# Shaping a nanobody against an Archaeoglobus Nmd3 domain

The target is an Nmd3 N-terminal domain-containing protein from Archaeoglobus.

Target sequence: MKANSVKHPAIIQLRGEVGDRVEEVLKIVEKTCSDFEVENDDGVNIYVSDVNEARKVISKIKRVARVSVKMSTKYAGLRRGRVRTLFVYCVRFGYDN

Starting nanobody, numbered sequentially along the chain: QVQLQESGGGLVQAGGSLRLSCAASGNISSLDFMGWYRQAPGKEREFVASITSYGSTKYADSVKGRFTISRDNAKNTVYLQMNSLKPEDTAVYYCAVGSIWSRSEPPEPSYWGQGTQVTVSS

Folding the sequences together gives this model.
């Protein structure tokens, strides 16, 4: 059953040696996502309104940086007796020399 | 802890221009947005404009085309160039900083300046 009303069903977490690449990633997000929210709270979290757009961002990140990506899910609570799911993509940057 | 200091307010005739400045000090991150809100007497504070360190901007519909926000990241300073001013722009203008940026909605600031008065006479 499709969860409805999860405003940001996907989260992209930027972790590791992100450095100056954070601004490049946020430009990718600006061009790719119809709606998003960025939180800087001991790491960069990008909340995206469309899971397919989030996956596209990750694909574009892989073209410009060496990263590993781990996907996990979190429960977003219940709606009409159904569990809603958040998709969390942890994008970890490595050293690029 | 972030401290914000606005300047550049004043009295100007309709059709005129003003440039507001706000310098931020303290524990500000380059990823924080900076922006401006305003409050006219008897009205709720309203969003005017915001900008990220990477140049993404947002404007209230009422100021689009007349106001331009810009940012000097090295100085942690945000500017608001206000052109074609109208009496309706009369308000106290507040500088604001926050760590949560949203594309579709005005951001919710964490820190506020003390405000600077802008008065536009006809």
């Amino acid at each position: 059953m499709k969860a409805n009303s999860v405003k940001h069903p996907a989260i992209i977490q930027l972790r590791g040696e992100v450095g100056d690449r954070v601004e490049e990633v946020l430009k990718i997000v600006e061009k790719t996502c119809s709606d998003f929210e960025v939180e800087n709270d001991d790491g960069v979290n990008i909340y995206v309104s469309d899971v397919n757009e989030a996956r596209k961002v990750i694909s574009k990140i892989k073209r410009v940086a060496r990263v590993s990506v781990k996907m996990s899910t979190k429960y977003a609570g219940l709606r009409r007796g159904r569990v809603r799911t958040l998709f969390v993509y942890c994008v970890r940057f490595g050293y690029d020399n | 802890q972030v401290q914000l200091q606005e300047s550049g307010g004043g009295l100007v005739q309709a059709g005129g221009s003003l440039r507001l400045s706000c310098a931020a000090s303290g524990n500000i991150s380059s990823l924080d947005f900076m922006g401006w809100y305003r409050q006219a007497p008897g009205k709720e504070r309203e969003f005017v404009a915001s900008i990220t360190s990477y140049g993404s901007t947002k404007y209230a519909d009422s100021v689009k085309g007349r106001f331009t926000i810009s940012r000097d990241n090295a100085k942690n300073t945000v500017y608001l160039q206000m052109n074609s001013l109208k009496p309706e722009d009369t308000a106290v203008y507040y500088c604001a900083v926050g760590s949560i940026w949203s594309r579709s909605e005005p951001p919710e600031p964490s820190y506020w300046g003390q405000g600077t008065q802008v008065t536009v006479s006809s």

Every structure here is computed, and every statement about binding is inferred from those structures, not measured.

## The CDR loops

What happens when the nanobody takes Y54Q in CDR2 and W101K in CDR3? The starting design, our first reference, has no reliable docked position, so neither aromatic residue has known partners. The pair is predicted to weaken binding. The variant also fails to settle on the target, leaving no contacts to explain the result.

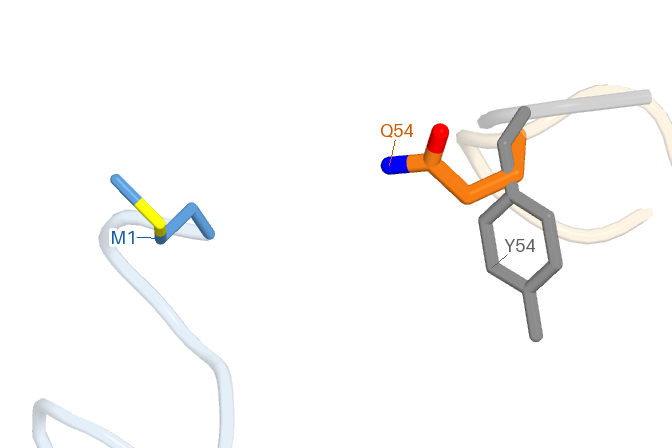
Y54Q near target M1, with the old binder overlaid on the new pose; the old side chain is gray, the new one orange and the target blue. Only one of the repeated predictions is pictured each time, with dashes for its possible hydrogen bonds; a bond that most other predictions lack is treated as absent in the text.

How about S53D in CDR2 with I100L and R103I in CDR3, again at positions with no established contacts? These substitutions are expected to hurt. Placement remains uncertain, although making the loops more negative may suit this target's acidic patches poorly.

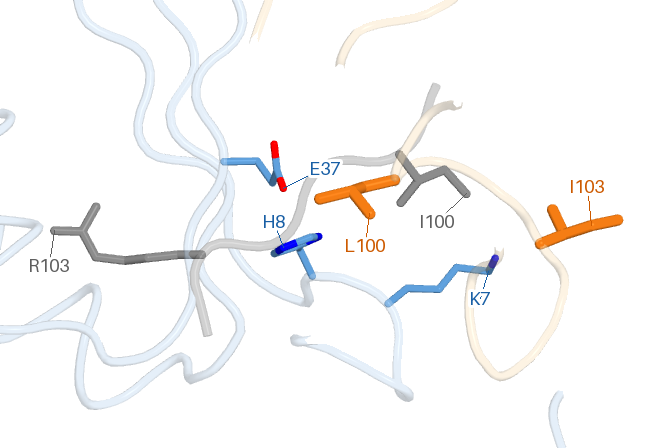
R103I and I100L with target K7, H8 and E37, the old binder overlaid on the new pose.

What do D32P in CDR1 and S53Y and Y54W in CDR2 do for the still unplaced nanobody? Together they are predicted to strengthen binding greatly, and this variant becomes the reference. A defined interface appears. P32 rests against target V38, while Y53 lies on V22 and L26 of the target's helix. W54 reaches from L26 to F36 and V38 on the neighboring strand and hydrogen-bonds to target E30. Covering this hydrophobic patch with rings probably anchors the nanobody, though the credit belongs to all three substitutions jointly.

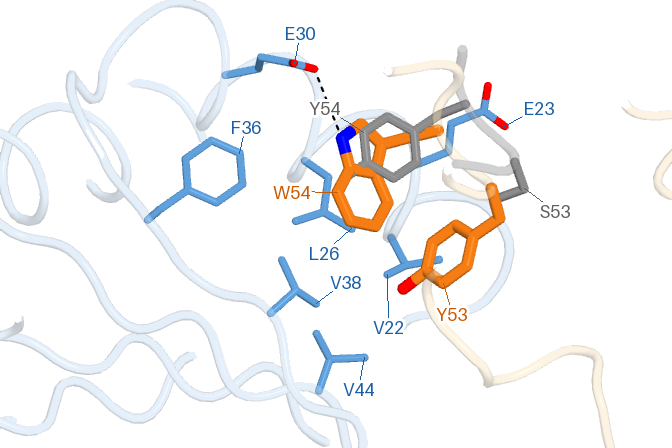
Y54W and S53Y with target V22, E23, L26, E30, F36 and V38.

## Between the helix and the strand

What follows from P32S and S104A? P32 touches target V38, and S104 in CDR3 hydrogen-bonds to target D35 through both backbone and side chain. The prediction is that binding weakens sharply. Neither new residue holds a lasting contact, and the nanobody's S30 loses its bond to target N40. Serine lacks proline's rigid, nonpolar ring and alanine lacks serine's hydroxyl, so either loss could matter.

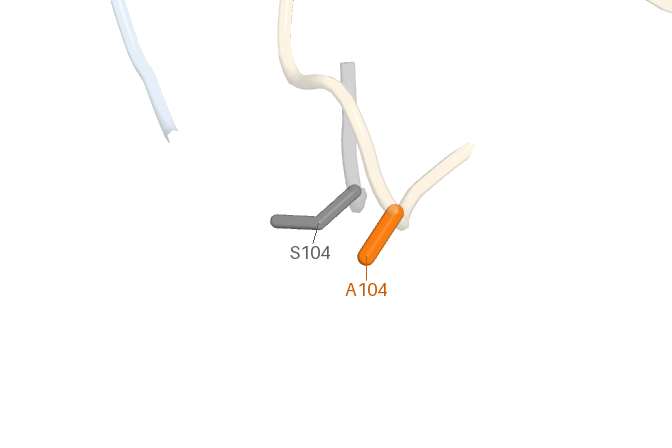
S104A, the old binder overlaid on the new pose, with no target residue close enough to draw.

Can the rings be exchanged through P32F and W54Y? P32 meets target V38, while W54 covers L26, F36 and V38 and bonds to E30. This variant is expected to hurt badly. F32 reaches target L26, V38 and N40, but Y54, though still bonded to E30, leaves the strand and lies along the helix at E23, L26 and E30. The nanobody's S30, S102 and S104 also lose contacts, suggesting that the reshaped pair disturbs the fit along the strand.

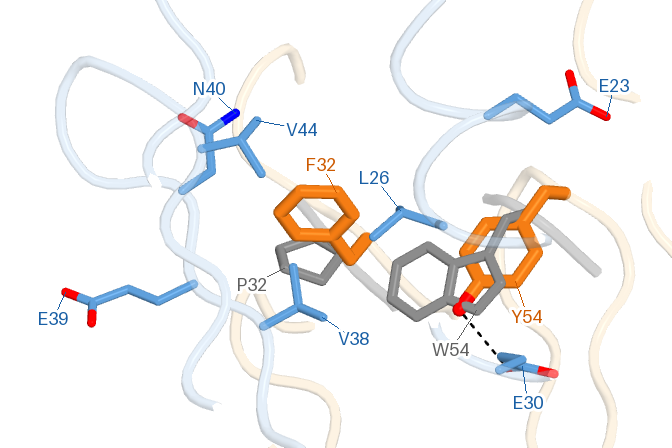
W54Y and P32F with target E23, L26, E30, V38 and N40.

What if W54Y comes with S99P? W54 spans helix and strand, and S99 in CDR3 pairs its backbone with that of target N40. Binding is predicted to weaken greatly, and the nanobody no longer docks convincingly. Proline has no backbone NH and restricts the chain's shape, which may spoil the pairing just as the smaller ring at 54 offers less anchorage.

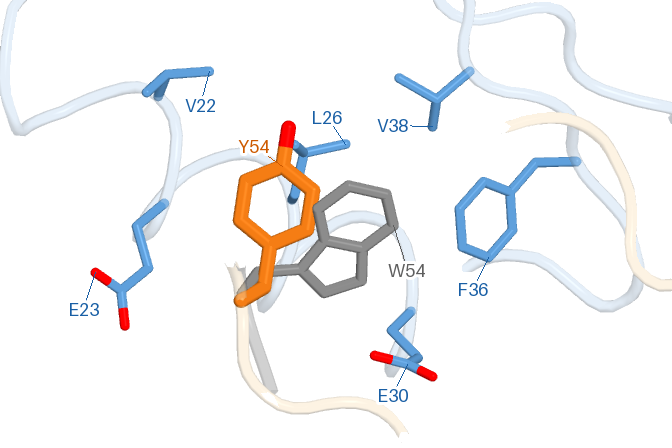
W54Y with target L26, E30, F36 and V38, the variant overlaid on the earlier design's pose.

How does CDR3 respond to S102I and R103T? S102 sits against target E37. R103 bonds to the backbones of target E30 and C33, and both pairs with and leans on F36. The change is expected to hurt a great deal. I102 stays on E37 and T103 bonds to D35 and the F36 backbone, but the nanobody's P32, S99 and I100 lose their contacts with V38, N40 and E39. Two adjacent beta-branched residues may shift the loop.

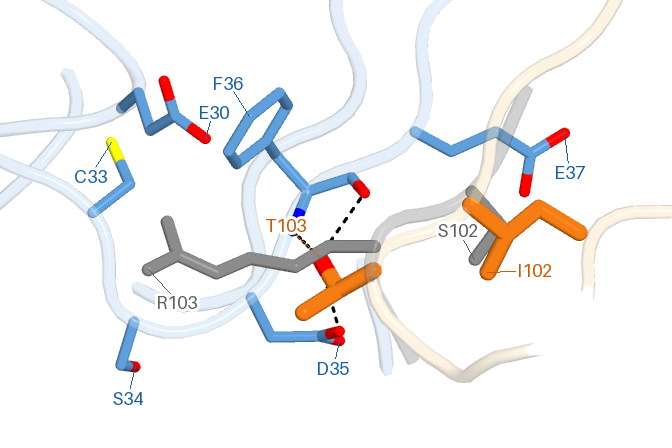
R103T and S102I with target E30, C33, S34, D35, F36 and E37.

What about S56D and S99A, where S56 hydrogen-bonds to target E30 and S99 pairs with N40? They are predicted to weaken binding substantially. A99 preserves the backbone pairing, but D56 puts a negative charge beside E30, and the nanobody's W54 loses its own bond to that glutamate. S104 also loses its backbone bond to target D35. Despite some new contacts elsewhere, repulsion at E30 is the likeliest explanation.

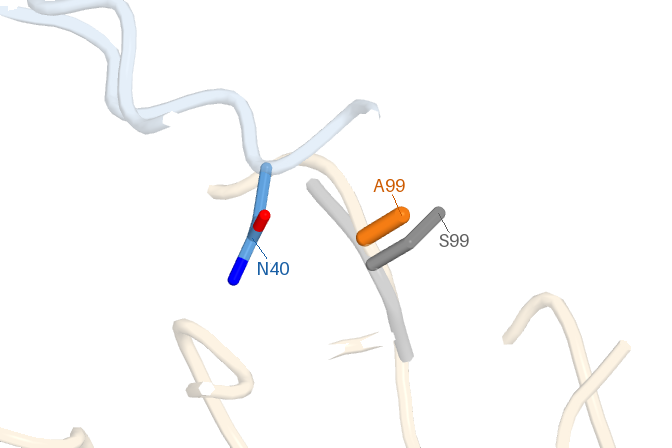
S99A with target N40.

Where do S99L and R103N lead? S99 holds the backbone of target N40, while R103 reaches E30, C33 and F36. This pair is expected to help, and it is carried into the new reference. L99 keeps the N40 pairing. N103 retains the F36 pairing, bonds to the backbones of S34 and F36, and nestles against D35 and F36. Elsewhere P32 gains target N40, W54 gains K27 and Y53 moves from L26 toward E23, while S30 and S104 each give up a bond. A short polar side chain may fit the start of the strand better, though leucine could also contribute.

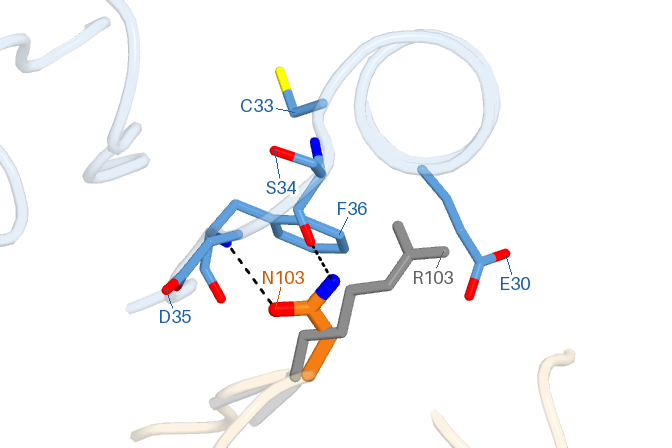
R103N with target E30, C33, S34, D35 and F36.

## Side chains along the helix and strand edge

Does the interface notice Y53L and L99F? Y53 lies on target V22 and E23, and L99 pairs with N40. Predicted binding is essentially unchanged, so the reference stays. Both replacements keep those contacts, and the nanobody's N73 adds a bond to target E23. Position 53 seems to need nonpolar bulk more than an aromatic ring, while 99 contacts the target through its backbone.

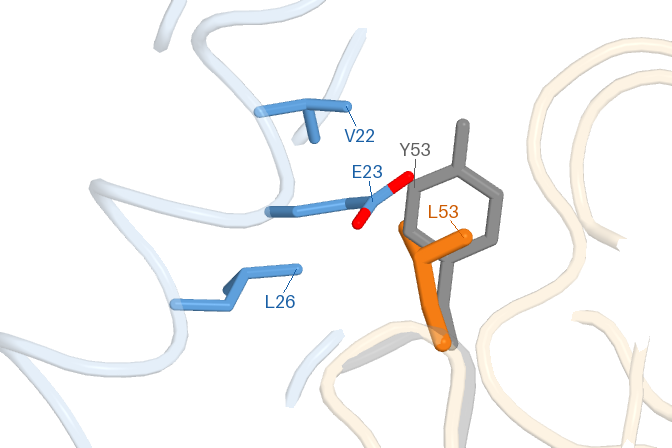
Y53L with target V22, E23 and L26.

And I100V with N103T? I100 lies across target E37 and E39, and N103 engages S34, D35 and F36. These are expected neither to help nor to hurt, and they are not kept. V100 touches the same glutamates, and T103 bonds to D35 and the F36 backbone, although W54 slips off target K27. Threonine appears to be a workable substitute here, which casts suspicion on S102I in the earlier T103 variant, though the background differs.

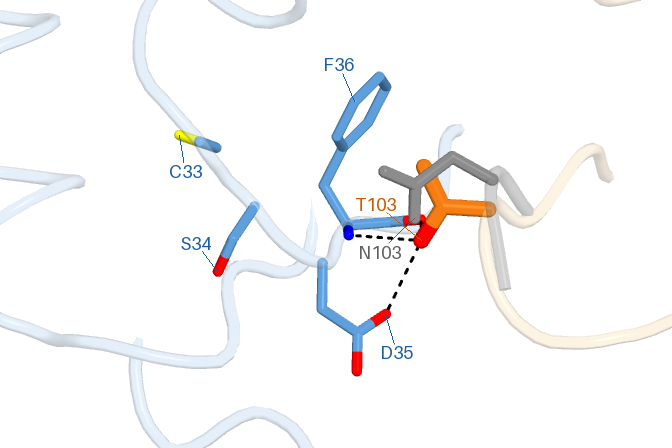
N103T with target C33, S34, D35 and F36.

What comes of S56Y and E105R? S56 bonds to target E30, and E105 in CDR3 forms a salt bridge with target K7. The combination is predicted to weaken binding. Y56 only grazes E30, while R105 switches to a salt bridge with target E37. The new ion pair apparently does not repay the two original interactions.

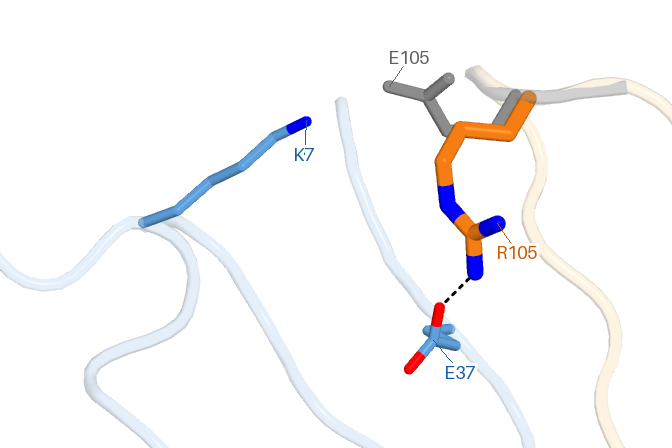
E105R with target K7 and E37.

How do S29D and N103G fare? S29 in CDR1 just brushes target N40, whereas N103 is closely engaged with S34, D35 and F36. They are expected to hurt severely. D29 remains peripheral, and G103 keeps only the backbone pairing with F36. P32 loses target V38 and N40, and L99 loses its N40 bond. Glycine probably loosens CDR3, though added negative charge near the acidic strand may contribute.

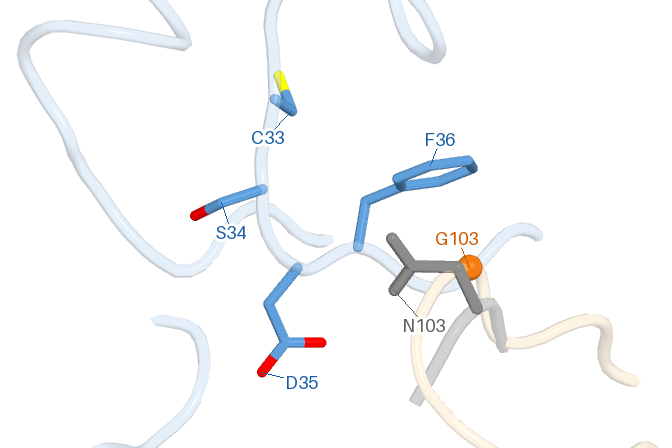
N103G with target C33, S34, D35 and F36.

What is the effect of I28L and N103I? I28 has no persistent target partner, while N103 bonds to the backbones of target S34 and F36. Here binding is predicted to weaken. L28 also stays clear of the target, and W54 loses target K27. I103 still touches D35 and F36 and keeps the backbone pairing, but its side chain cannot hydrogen-bond, which may be what separates it from asparagine and threonine.

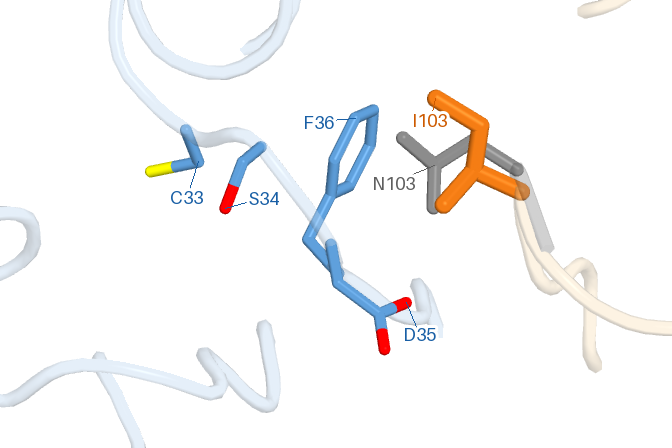
N103I with target C33, S34, D35 and F36.

What happens with W54Y and L99K? W54 touches target L26, K27, E30, F36 and V38, and L99 pairs with N40. The variant is expected to hurt considerably. Y54 again keeps to the helix, K99 merely skims V38, E39 and N40 without the backbone bond, and P32 loses N40. Tyrosine seems too small to bridge helix and strand, although W54Y is never tested alone.

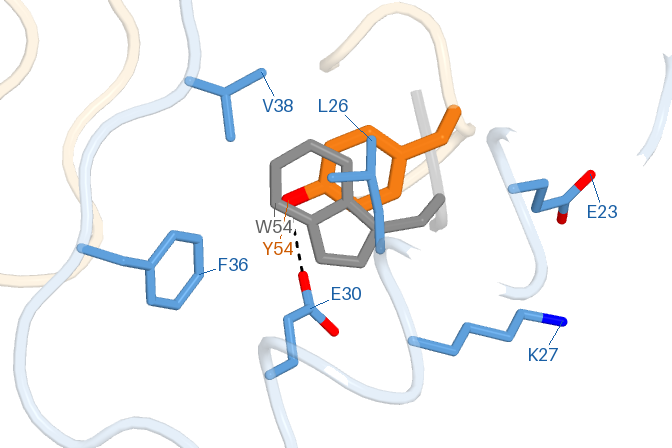
W54Y with target E23, L26, K27, E30, F36 and V38.

Can CDR3 take I100K, N103Y and S104Y? I100 rests on target E37 and E39, N103 engages S34 through F36, and S104 bonds to D35. The trio is predicted to weaken binding markedly. K100 forms a salt bridge with E37, and S102 gains a bond to it. However, Y103 retains only the F36 backbone pairing, and Y104 touches D35 without bonding. Bulky rings probably stand in poorly for small polar groups here.

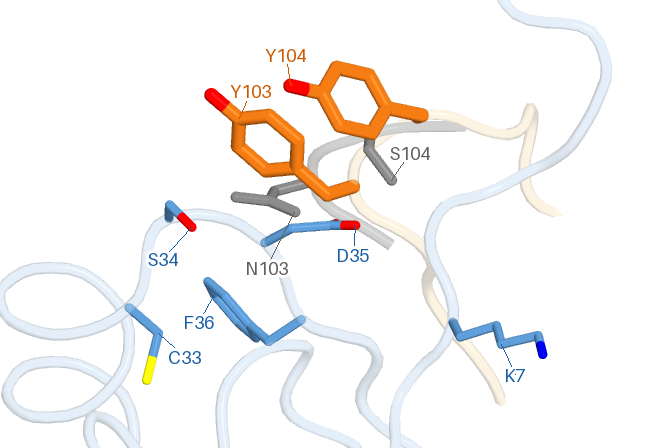
N103Y and S104Y with target K7, C33, S34, D35 and F36.

## The rim of the interface

What do I28F and Y53P bring? I28 makes no regular target contact, and Y53 covers target V22 and E23. They are expected to hurt heavily. Neither replacement holds on to the target, P32 loses V38 and N40, and W54 loses F36. Proline may distort CDR2 as well as uncovering the helix, while F28 could unsettle CDR1.

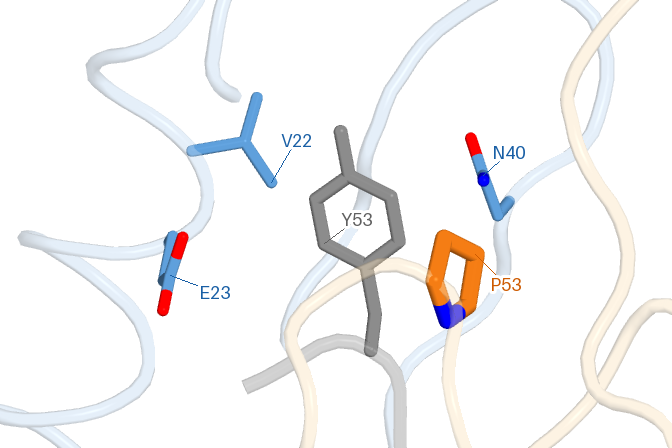
Y53P with target V22, E23 and N40.

What about K58Q in CDR2 and P107N in CDR3, two positions with no sustained target contact? The pair is predicted to strengthen binding and joins the reference. Neither new residue engages the target, and W54 loses its touch on target K27, so the contacts do not explain the gain. An indirect effect on loop shape is possible.

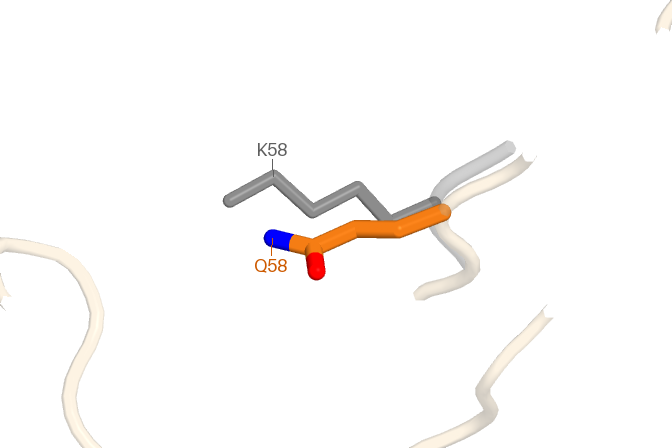
K58Q, with no target residue close enough to draw.

How do Y53D and S104Y play out? Y53 lies on target V22 and E23, and S104 now bonds to both K7 and D35 of the target. Binding is predicted to weaken greatly. D53 makes only glancing contact with E23 and L26. Y104 leans on D35 and F36 and bonds to E37, but serine's bonds are gone, as is the salt bridge from E105 to target K7. W54 picks up E23 and K27, which apparently cannot offset an acid beside the helix's glutamate and a disrupted hold on K7.

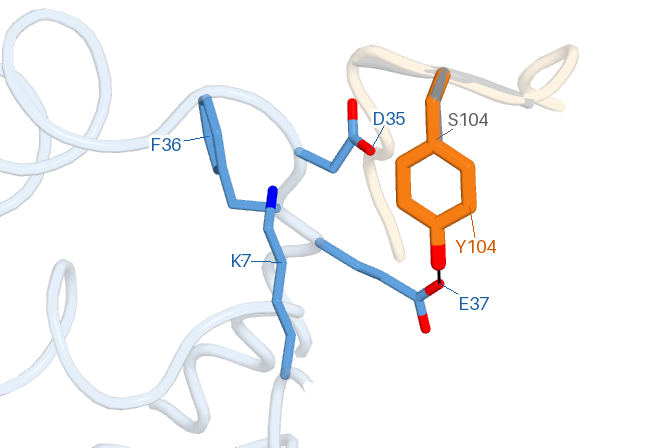
S104Y with target K7, D35, F36 and E37.

## What the target wants

The best design carries D32P, S53Y, Y54W, K58Q, S99L, R103N and P107N. It has a confidently modelled interface and is predicted to bind far more strongly than the start.

Its sequence: QVQLQESGGGLVQAGGSLRLSCAASGNISSLPFMGWYRQAPGKEREFVASITYWGSTQYADSVKGRFTISRDNAKNTVYLQMNSLKPEDTAVYYCAVGLIWSNSEPNEPSYWGQGTQVTVSS

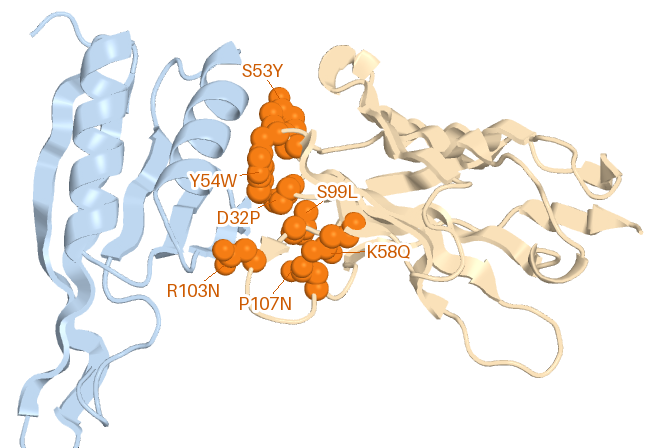
The final complex, with the target pale blue, the nanobody pale orange and side chains that differ from the start as orange spheres.

The predictions favor covering the hydrophobic patch between the target's helix and strand. That means tryptophan at nanobody position 54 over L26, F36 and V38, proline at 32 against V38 and N40, and tyrosine or leucine at 53 on V22 and E23. Target E30 takes hydrogen bonds from W54 and a small, neutral S56.

They also favor a CDR3 that runs along the strand edge, with the backbones of L99, W101 and N103 paired to target N40, V38 and F36. Position 100 suits isoleucine or valine, and 102 is best left as serine. Position 103 prefers a short polar side chain, asparagine or threonine. S104 and E105 complete the interface at target D35 and K7.

Since substitutions come in groups, the warnings are inferences. The predictions disfavor acids at 53 or 56, a smaller ring at 54, proline at 53 or 99, glycine or isoleucine at 103, and tyrosine at 103 or 104. New salt bridges to target E37 are not expected to make up for losing the close fit along the strand and at K7.